# Side-chain chemistry of a minibinder against a Micrococcales PIN domain protein

The site on this PIN domain-containing protein from Micrococcales posed a problem of mixed chemistry. Acidic, basic and hydrophobic side chains shared a largely helical surface, so a binder had to cover nonpolar groups while accommodating the charges beside them.

Target sequence: MRFPALFDTNVLYGALLNDCILTLAEHGLFRPLWSQDILTELRRNLVANGERAALVEKRICTMVAFFPDAMVSGHESLIDQMTNDPKDRHVLAAAVRGGAEVLVTFNGKDFPADSTEAYDVEVVHPDDFLLDQLDLYPGATIRALEEVVADYDSPAMTMDDYLLALARAGTPRFADAVRDRLD

Starting minibinder, 67 residues: MSEPLRFLLRLAMRISQGMVDHLTEAEVRRMLEGVVRAAEHADDAEEVRRFAALALKMFRGYKREQA

Co-folded model of the target and the binder:
């Protein structure tokens, strides 16, 4: 059984990190989870930031079409029971309902330990999450990244370019660790 | 997920990011025909054809939106 991981909206938000996560998931390293609430929030935030609505819809469509088993539903009745930051209770509820072992987020402060310990869900920063994948499955992780880089042809991208962009997207330790393994 | 399906996922992701301005429909059709041919004897051949059709639809929509 693949390791179930729920992704908070802020992790899915950046196109580069989203692409990295989805590519690792399709290689079978983990089972990604999200809810309709998360995708609705993602859509809203991307459009509010100035992203073209038509491109946002294509991104949501891709996530839903290629990962139909990622959708968590039936979590809504749990939301009022959650004790973390009110705006993020739907995220924790989805993680609990979906049986996630980890909740991946940039904003761990929104999920304090006393709000999550009853549910056996570990809150993990994306940088740490990706480092865990590299440590557990170094060959598969590297091959996935090589596939991403090889598919870019305008503009062409080197692995160094890609790793620098991942570092800027909030996963610098993962990027450095990958670079070290390639040296 | 099979290697043809992984390619189609990555192409769909590139289209959704607007990273395909340099491609023509003819070039995309050739890429998709190659992917479908590579999978024609695989257990997932029908699924590959379905996602190839989705990718083409997404690409054509993208180009129309730029007009």
């Amino acid at each position: 059984m693949r390791f179930p991981a729920l992704f908070d909206t802020n992790v899915l938000y950046g196109a580069l990190l989203n692409d990295c996560i989805l590519t690792l998931a399709e290689h079978g390293l983990f089972r990604p989870l999200w809810s309709q609430d998360i995708l609705t929030e993602l859509r809203r935030n991307l459009v509010a930031n100035g992203e073209r609505a038509a491109l946002v819809e294509k991104r949501i469509c891709t996530m839903v079409a290629f990962f139909p088993d990622a959708m968590v539903s039936g979590h809504e009745s749990l939301i009022d029971q959650m004790t973390n930051d009110p705006k993020d209770r739907h995220v924790l509820a989805a993680a609990v309902r979906g049986g996630a072992e980890v909740l991946v987020t940039f904003n761990g402060k929104d999920f304090p330990a006393d709000s999550t310990e009853a549910y056996d869900v570990e809150v993990v920063h994306p940088d740490d999450f990706l480092l865990d994948q590299l440590d557990l499955y170094p060959g598969a992780t590297i091959r996935a990244l090589e596939e991403v880089v090889a598919d870019y042809d305008s503009p062409a991208m080197t692995m160094d370019d890609y790793l620098l962009a991942l570092a800027r997207a909030g996963t610098p330790r993962f990027a450095d660790a990958v670079r070290d393994r390639l040296d | 997920m099979s290697e043809p399906l992984r390619f189609l996922l990555r192409l769909a992701m590139r289209i959704s990011q607007g990273m395909v301005d340099h491609l023509t429909e003819a070039e995309v059709r050739r890429m998709l025909e190659g992917v479908v041919r590579a999978a024609e004897h695989a257990d997932d051949a029908e699924e590959v054809r379905r996602f190839a059709a989705l990718a083409l639809k997404m690409f054509r929509g993208y180009k129309r939106e730029q007009a």

All structures and outcomes were computed, and statements about binding describe the quality of a modelled interface that was never tested experimentally. Each variant was made from the running best and compared with it, beginning with the starting design.

## Helix 3 and the loop after helix 1

The change p.Tyr62Phe removed the hydroxyl from a helix 3 tyrosine that rested against target Leu55. The result was a large predicted loss, and the binder could no longer be placed reliably on the target. Because the ring was retained, the hydroxyl probably mattered, although no hydrogen bond to the target accounted for its role.

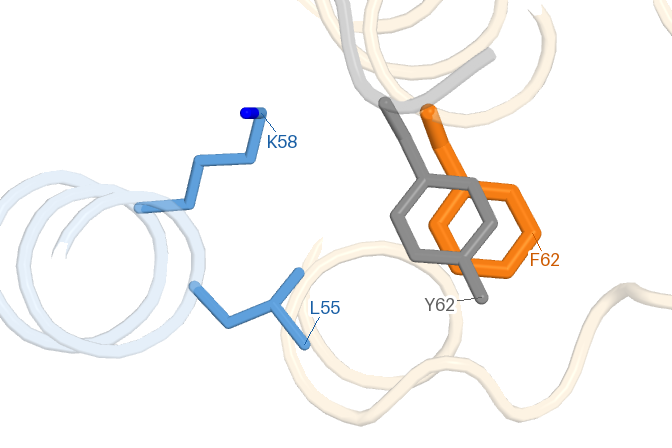
The change p.Tyr62Phe near target Leu55 and Lys58, with the old side chain in gray, the new one in orange and target residues in blue. The close-ups each come from a single predicted structure, whose polar contacts are dashed; the discussion ignores those that don't recur across predictions.

In the loop after helix 1, p.Gly18Val added a branched side chain where glycine had only grazed target Leu55. This variant was a much poorer predicted binder, with no dependable bound arrangement. The loop may have needed a backbone shape that glycine adopts easily, or there may have been little room for a side chain.

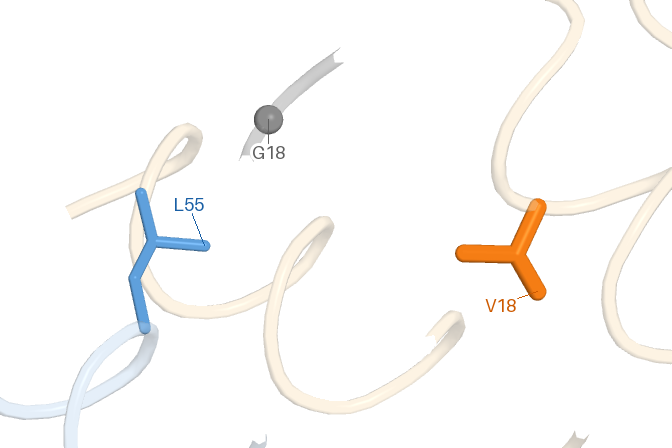
The p.Gly18Val variant laid onto the earlier design's pose, beside target Leu55.

The change p.Leu54Ile moved the branch point of a helix 3 side chain that made marginal contact with target Ala65. It was predicted to impair binding, and the binder's position became uncertain. So light a contact did not explain the result, though branching next to the backbone may have suited the helix less well.

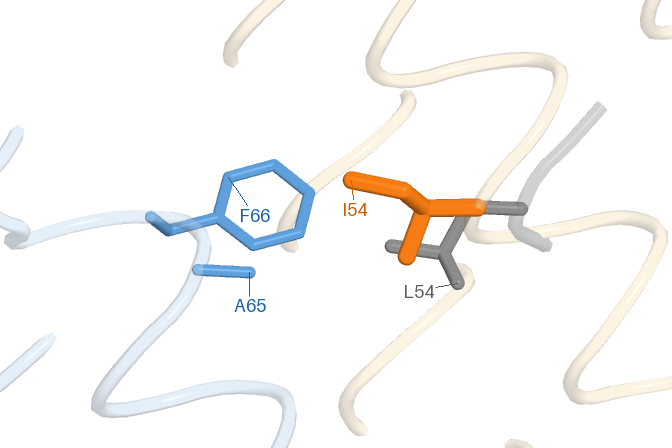
Binder position 54 in p.Leu54Ile, with target Ala65 and Phe66.

## Around the target's charged residues

Binder Arg6, on helix 1, lay against target Glu26 and His27 and formed salt bridges with Glu26 and Glu147. Replacing it through p.Arg6Tyr brought a large predicted loss. No well-defined complex emerged, plausibly because a neutral ring could not replace a positive charge among these acidic residues.

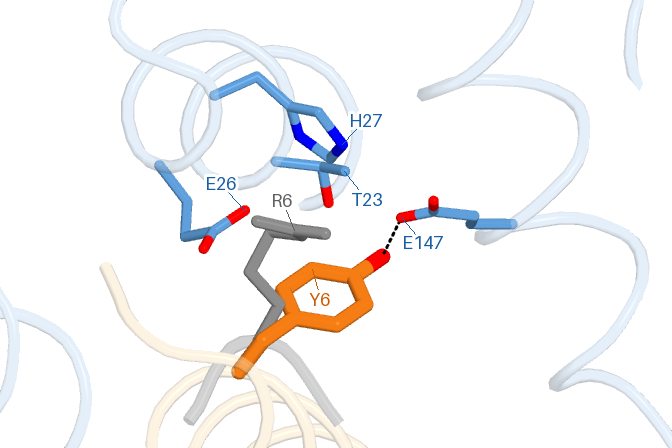
The change p.Arg6Tyr among target Thr23, Glu26, His27 and Glu147.

On helix 3, p.Glu65Ser shortened a glutamate that touched target Ala54 and formed a salt bridge with target Lys58. Predicted binding was severely impaired, and the model gave no trustworthy placement. Serine lacks both the reach and the charge of glutamate, which suggested that the ion pair helped secure this end of the helix.

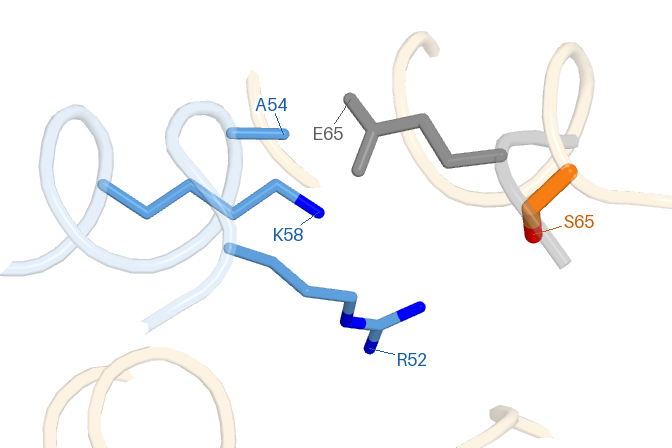
A view of p.Glu65Ser with target Arg52, Ala54 and Lys58.

The change p.Met19Arg put a positive charge in the binder loop, where methionine had leaned on target Tyr152. It produced a large predicted gain and was carried forward in the new running best. Arg19 kept the Tyr152 contact and added a salt bridge to target Asp151 and a hydrogen bond to that residue's backbone.

Elsewhere, binder Gln17 gained a hydrogen bond to target Tyr152, and binder Ala12 reached target Phe66. Binder Arg10 lost its salt bridge to Asp151, while binder Arg6 and Met13 lost contact with target His27 and Leu22, respectively. Arginine probably suited position 19 because its long stem preserved the packing while its charged tip engaged the neighbouring acid.

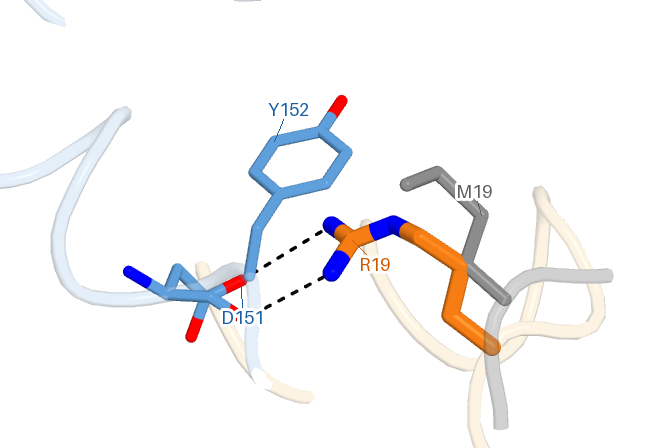
The loop change p.Met19Arg beside target Asp151 and Tyr152.

## Along helix 1

Binder Ser16 sat against target Lys58 and Arg59, and p.Ser16Gln lengthened it while keeping it polar and neutral. The variant was a far poorer predicted binder than the running best. Its position on the target was unresolved, so no new contacts were available to explain why glutamine fared badly.

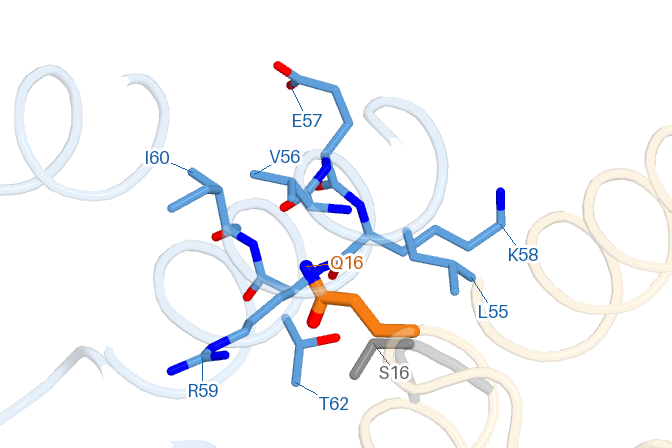
The p.Ser16Gln variant overlaid on the earlier design's pose, with target residues including Leu55, Lys58, Arg59 and Thr62.

The change p.Leu9Phe introduced an aromatic ring where leucine had touched target Glu26, Phe66 and Phe67. It was predicted to improve binding, and Phe9 joined Arg19 in the running best. The ring retained those contacts and extended to target Leu22 and Thr62, probably filling this largely hydrophobic patch more completely. Nearby, binder Arg10 exchanged its salt bridge with target Glu147 for one with Asp19 and hydrogen-bonded to target Thr23, while binder Arg6 settled against Glu147.

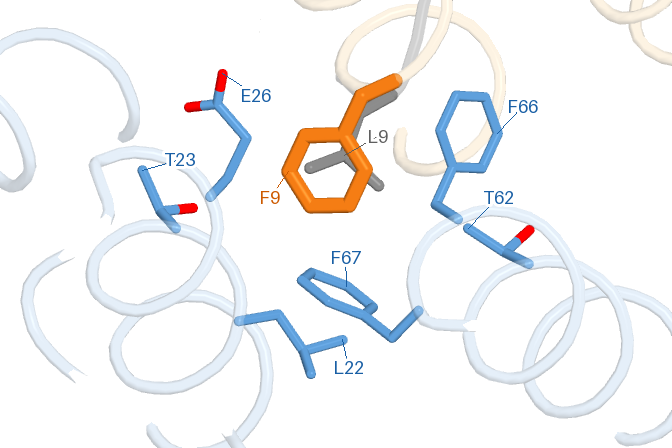
The change p.Leu9Phe among target Leu22, Thr23, Glu26, Thr62, Phe66 and Phe67.

At the same position, p.Phe9Lys exchanged the ring spanning that patch for a flexible, positively charged chain. A large predicted loss followed, with no reliable binding mode. Although target Glu26 offered a possible charge partner, the cost of losing the ring and placing a charge among nonpolar groups probably outweighed any attraction.

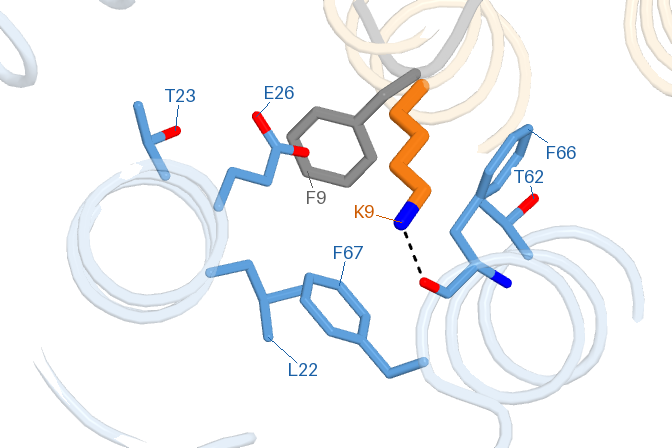
Binder position 9 in p.Phe9Lys, with target residues including Leu22, Glu26, Phe66 and Phe67.

In the running best, binder Arg14 formed salt bridges with target Asp151 and Asp153, and it also lay against Asp151 and hydrogen-bonded to its backbone. The charge reversal p.Arg14Asp was predicted to impair binding greatly. Asp14 kept none of these interactions and brought its negative charge close to Asp151, while binder Arg19 lost its hydrogen bond to the Asp151 backbone. Repulsion between the acids was a likely cause.

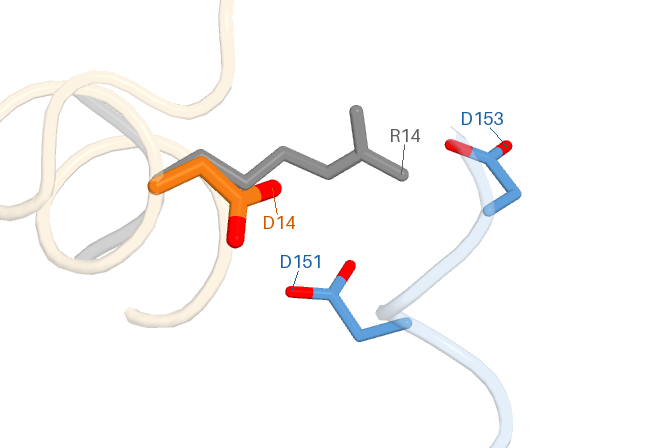
The change p.Arg14Asp facing target Asp151 and Asp153.

## The flank near target Leu55 and Lys58

The change p.Tyr62Arg replaced the helix 3 ring that contacted target Leu55 with a long basic side chain. This made a much poorer predicted binder. Arg62 still reached Leu55, but it lay near target Arg52, where like charges probably repelled. Taken with the phenylalanine variant, the result suggested that this position favored an uncharged ring with a polar tip.

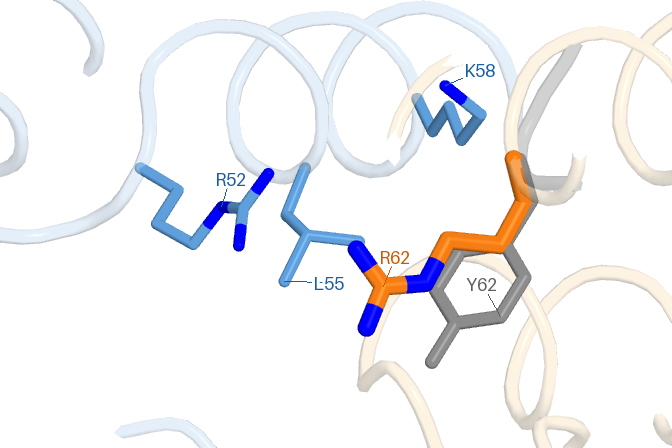
A view of p.Tyr62Arg with target Arg52, Leu55 and Lys58.

In the binder loop, p.Gly18Tyr placed a bulky ring where glycine had just brushed target Leu55. The predicted loss was large, and the complex could not be modelled with confidence. Valine and tyrosine differ considerably in shape, so their shared outcome pointed to a need for glycine's small size or backbone freedom.

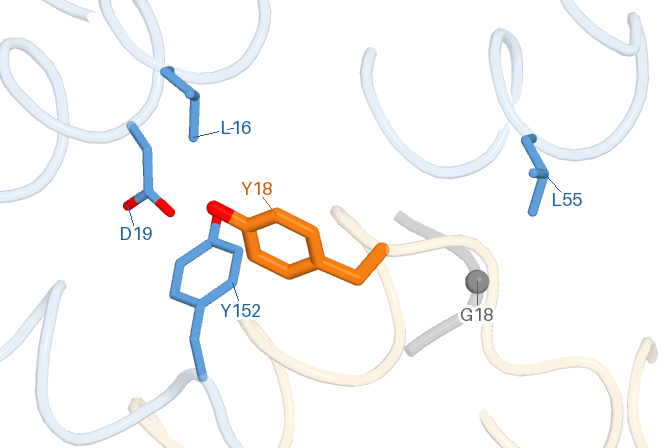
The p.Gly18Tyr variant superposed on the earlier design's pose, with target Leu16, Asp19, Leu55 and Tyr152.

On helix 1, p.Ser16Tyr enlarged the serine that adjoined target Lys58 and Arg59. Predicted binding was essentially unchanged, and the running best retained serine. Tyr16 kept those contacts, reached target Thr62 and hydrogen-bonded to target Asp19, while binder Gln17 came to rest on target Tyr152.

These additions may have been offset elsewhere, since binder Arg10 lost its salt bridge to Asp19 and its packing against target Asp151, and binder Arg6 lost its packing against target Glu147. The tolerance of tyrosine also indicated that size alone could not explain the earlier result with glutamine.

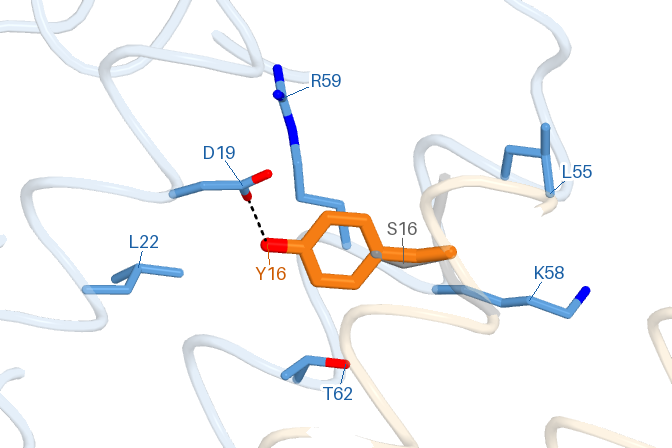
The change p.Ser16Tyr with target residues including Asp19, Lys58, Arg59 and Thr62.

## The patches around target Asp151 and Phe66

The change p.Arg14Leu substituted a neutral, hydrophobic side chain for the helix 1 arginine paired with target Asp151 and Asp153. The variant was about as good a predicted binder as the running best and was not carried forward. Leu14 lay against target Asp151 and Tyr152. Binder Phe9 and Arg10 gained contacts with target Thr23 and Val148, respectively, and binder His22 hydrogen-bonded to Asp153.

In exchange, binder Arg19 lost its salt bridge and hydrogen bond to Asp151, and binder Gln17 lost its hydrogen bond to Tyr152. The new contacts apparently compensated. A positive charge was therefore dispensable at position 14, which supported repulsion as the explanation for the aspartate result.

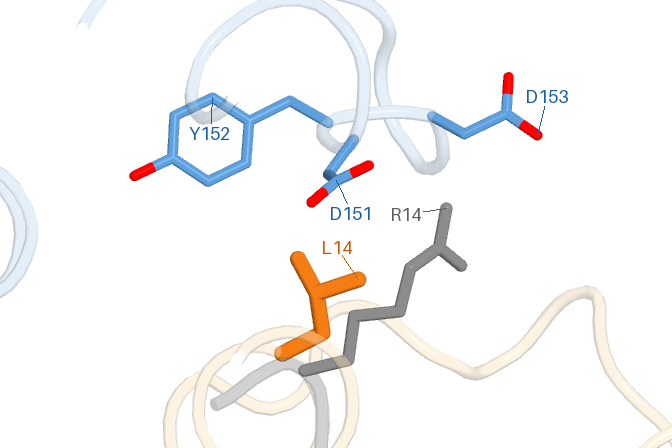
Binder position 14 in p.Arg14Leu, beside target Asp151, Tyr152 and Asp153.

With p.Phe9Thr, a small polar residue replaced the helix 1 ring that contacted target Leu22, Glu26, Thr62, Phe66 and Phe67. The outcome was a large predicted loss. Thr9 reached only Phe66 and Phe67, and binder Met1 and Leu8 both lost contact with Phe66. Binder Arg6 shifted its packing from target Glu147 to His27, where it also formed a hydrogen bond, and binder Arg10 touched Glu26. These adjustments evidently did not compensate, and the variants at position 9 together implied a preference for hydrophobic bulk.

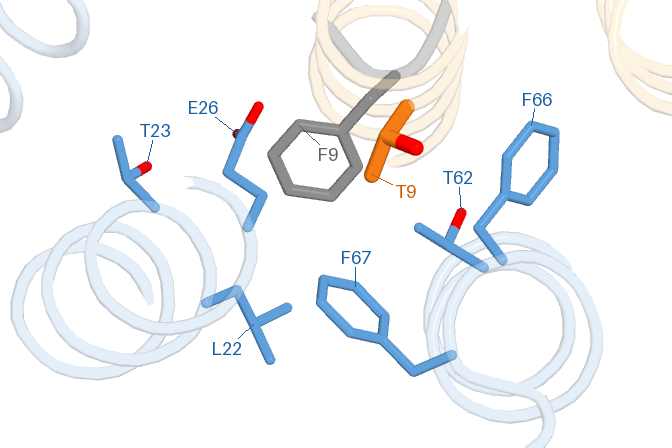
The change p.Phe9Thr among target Leu22, Thr23, Glu26, Thr62, Phe66 and Phe67.

On helix 3, p.Phe51Leu put a smaller aliphatic side chain in place of a ring that rested on target Ala65 and Phe66. This variant was a better predicted binder and became the running best. Leu51 touched the same residues, so the contacts did not explain the gain, although leucine may have fitted the available space more comfortably.

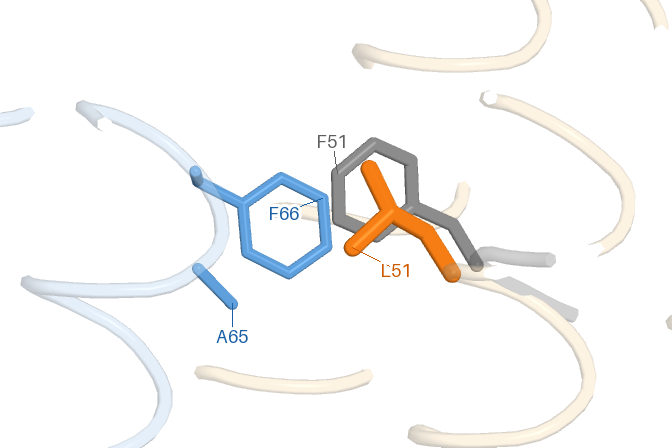
A view of p.Phe51Leu against target Ala65 and Phe66.

## The interface as a whole

The best design overall was p.Leu9Phe/p.Met19Arg/p.Phe51Leu. It was a far better predicted binder than the starting design, and its interface was modelled with confidence.

Final sequence: MSEPLRFLFRLAMRISQGRVDHLTEAEVRRMLEGVVRAAEHADDAEEVRRLAALALKMFRGYKREQA

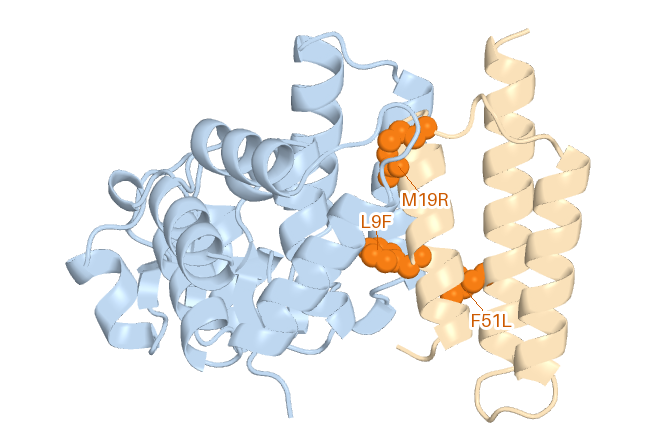
The whole final complex, with the target in pale blue, the binder in pale orange and the side chains that differ from the start as orange spheres.

The predictions favored a binder that combined hydrophobic packing around target Phe66 with complementary charges elsewhere. Binder position 9 did best with a large nonpolar ring reaching target Leu22, Thr62, Phe66 and Phe67, whereas leucine was preferred to phenylalanine at position 51 and to isoleucine at position 54. The favored charges were binder Arg6 beside target Glu26, binder Arg19 beside target Asp151 and Tyr152, and binder Glu65 opposite target Lys58. Near target Leu55, the predictions supported keeping the binder's Gly18 and its Tyr62, hydroxyl included.

Binder positions 14 and 16 allowed some latitude, accepting leucine and tyrosine, respectively, with no clear predicted gain. The choices to avoid, according to the predictions, were a charged or small polar residue at position 9, an acid at 14, glutamine at 16, added bulk at 18, a positive charge at 62, and removal of the charges at 6 and 65.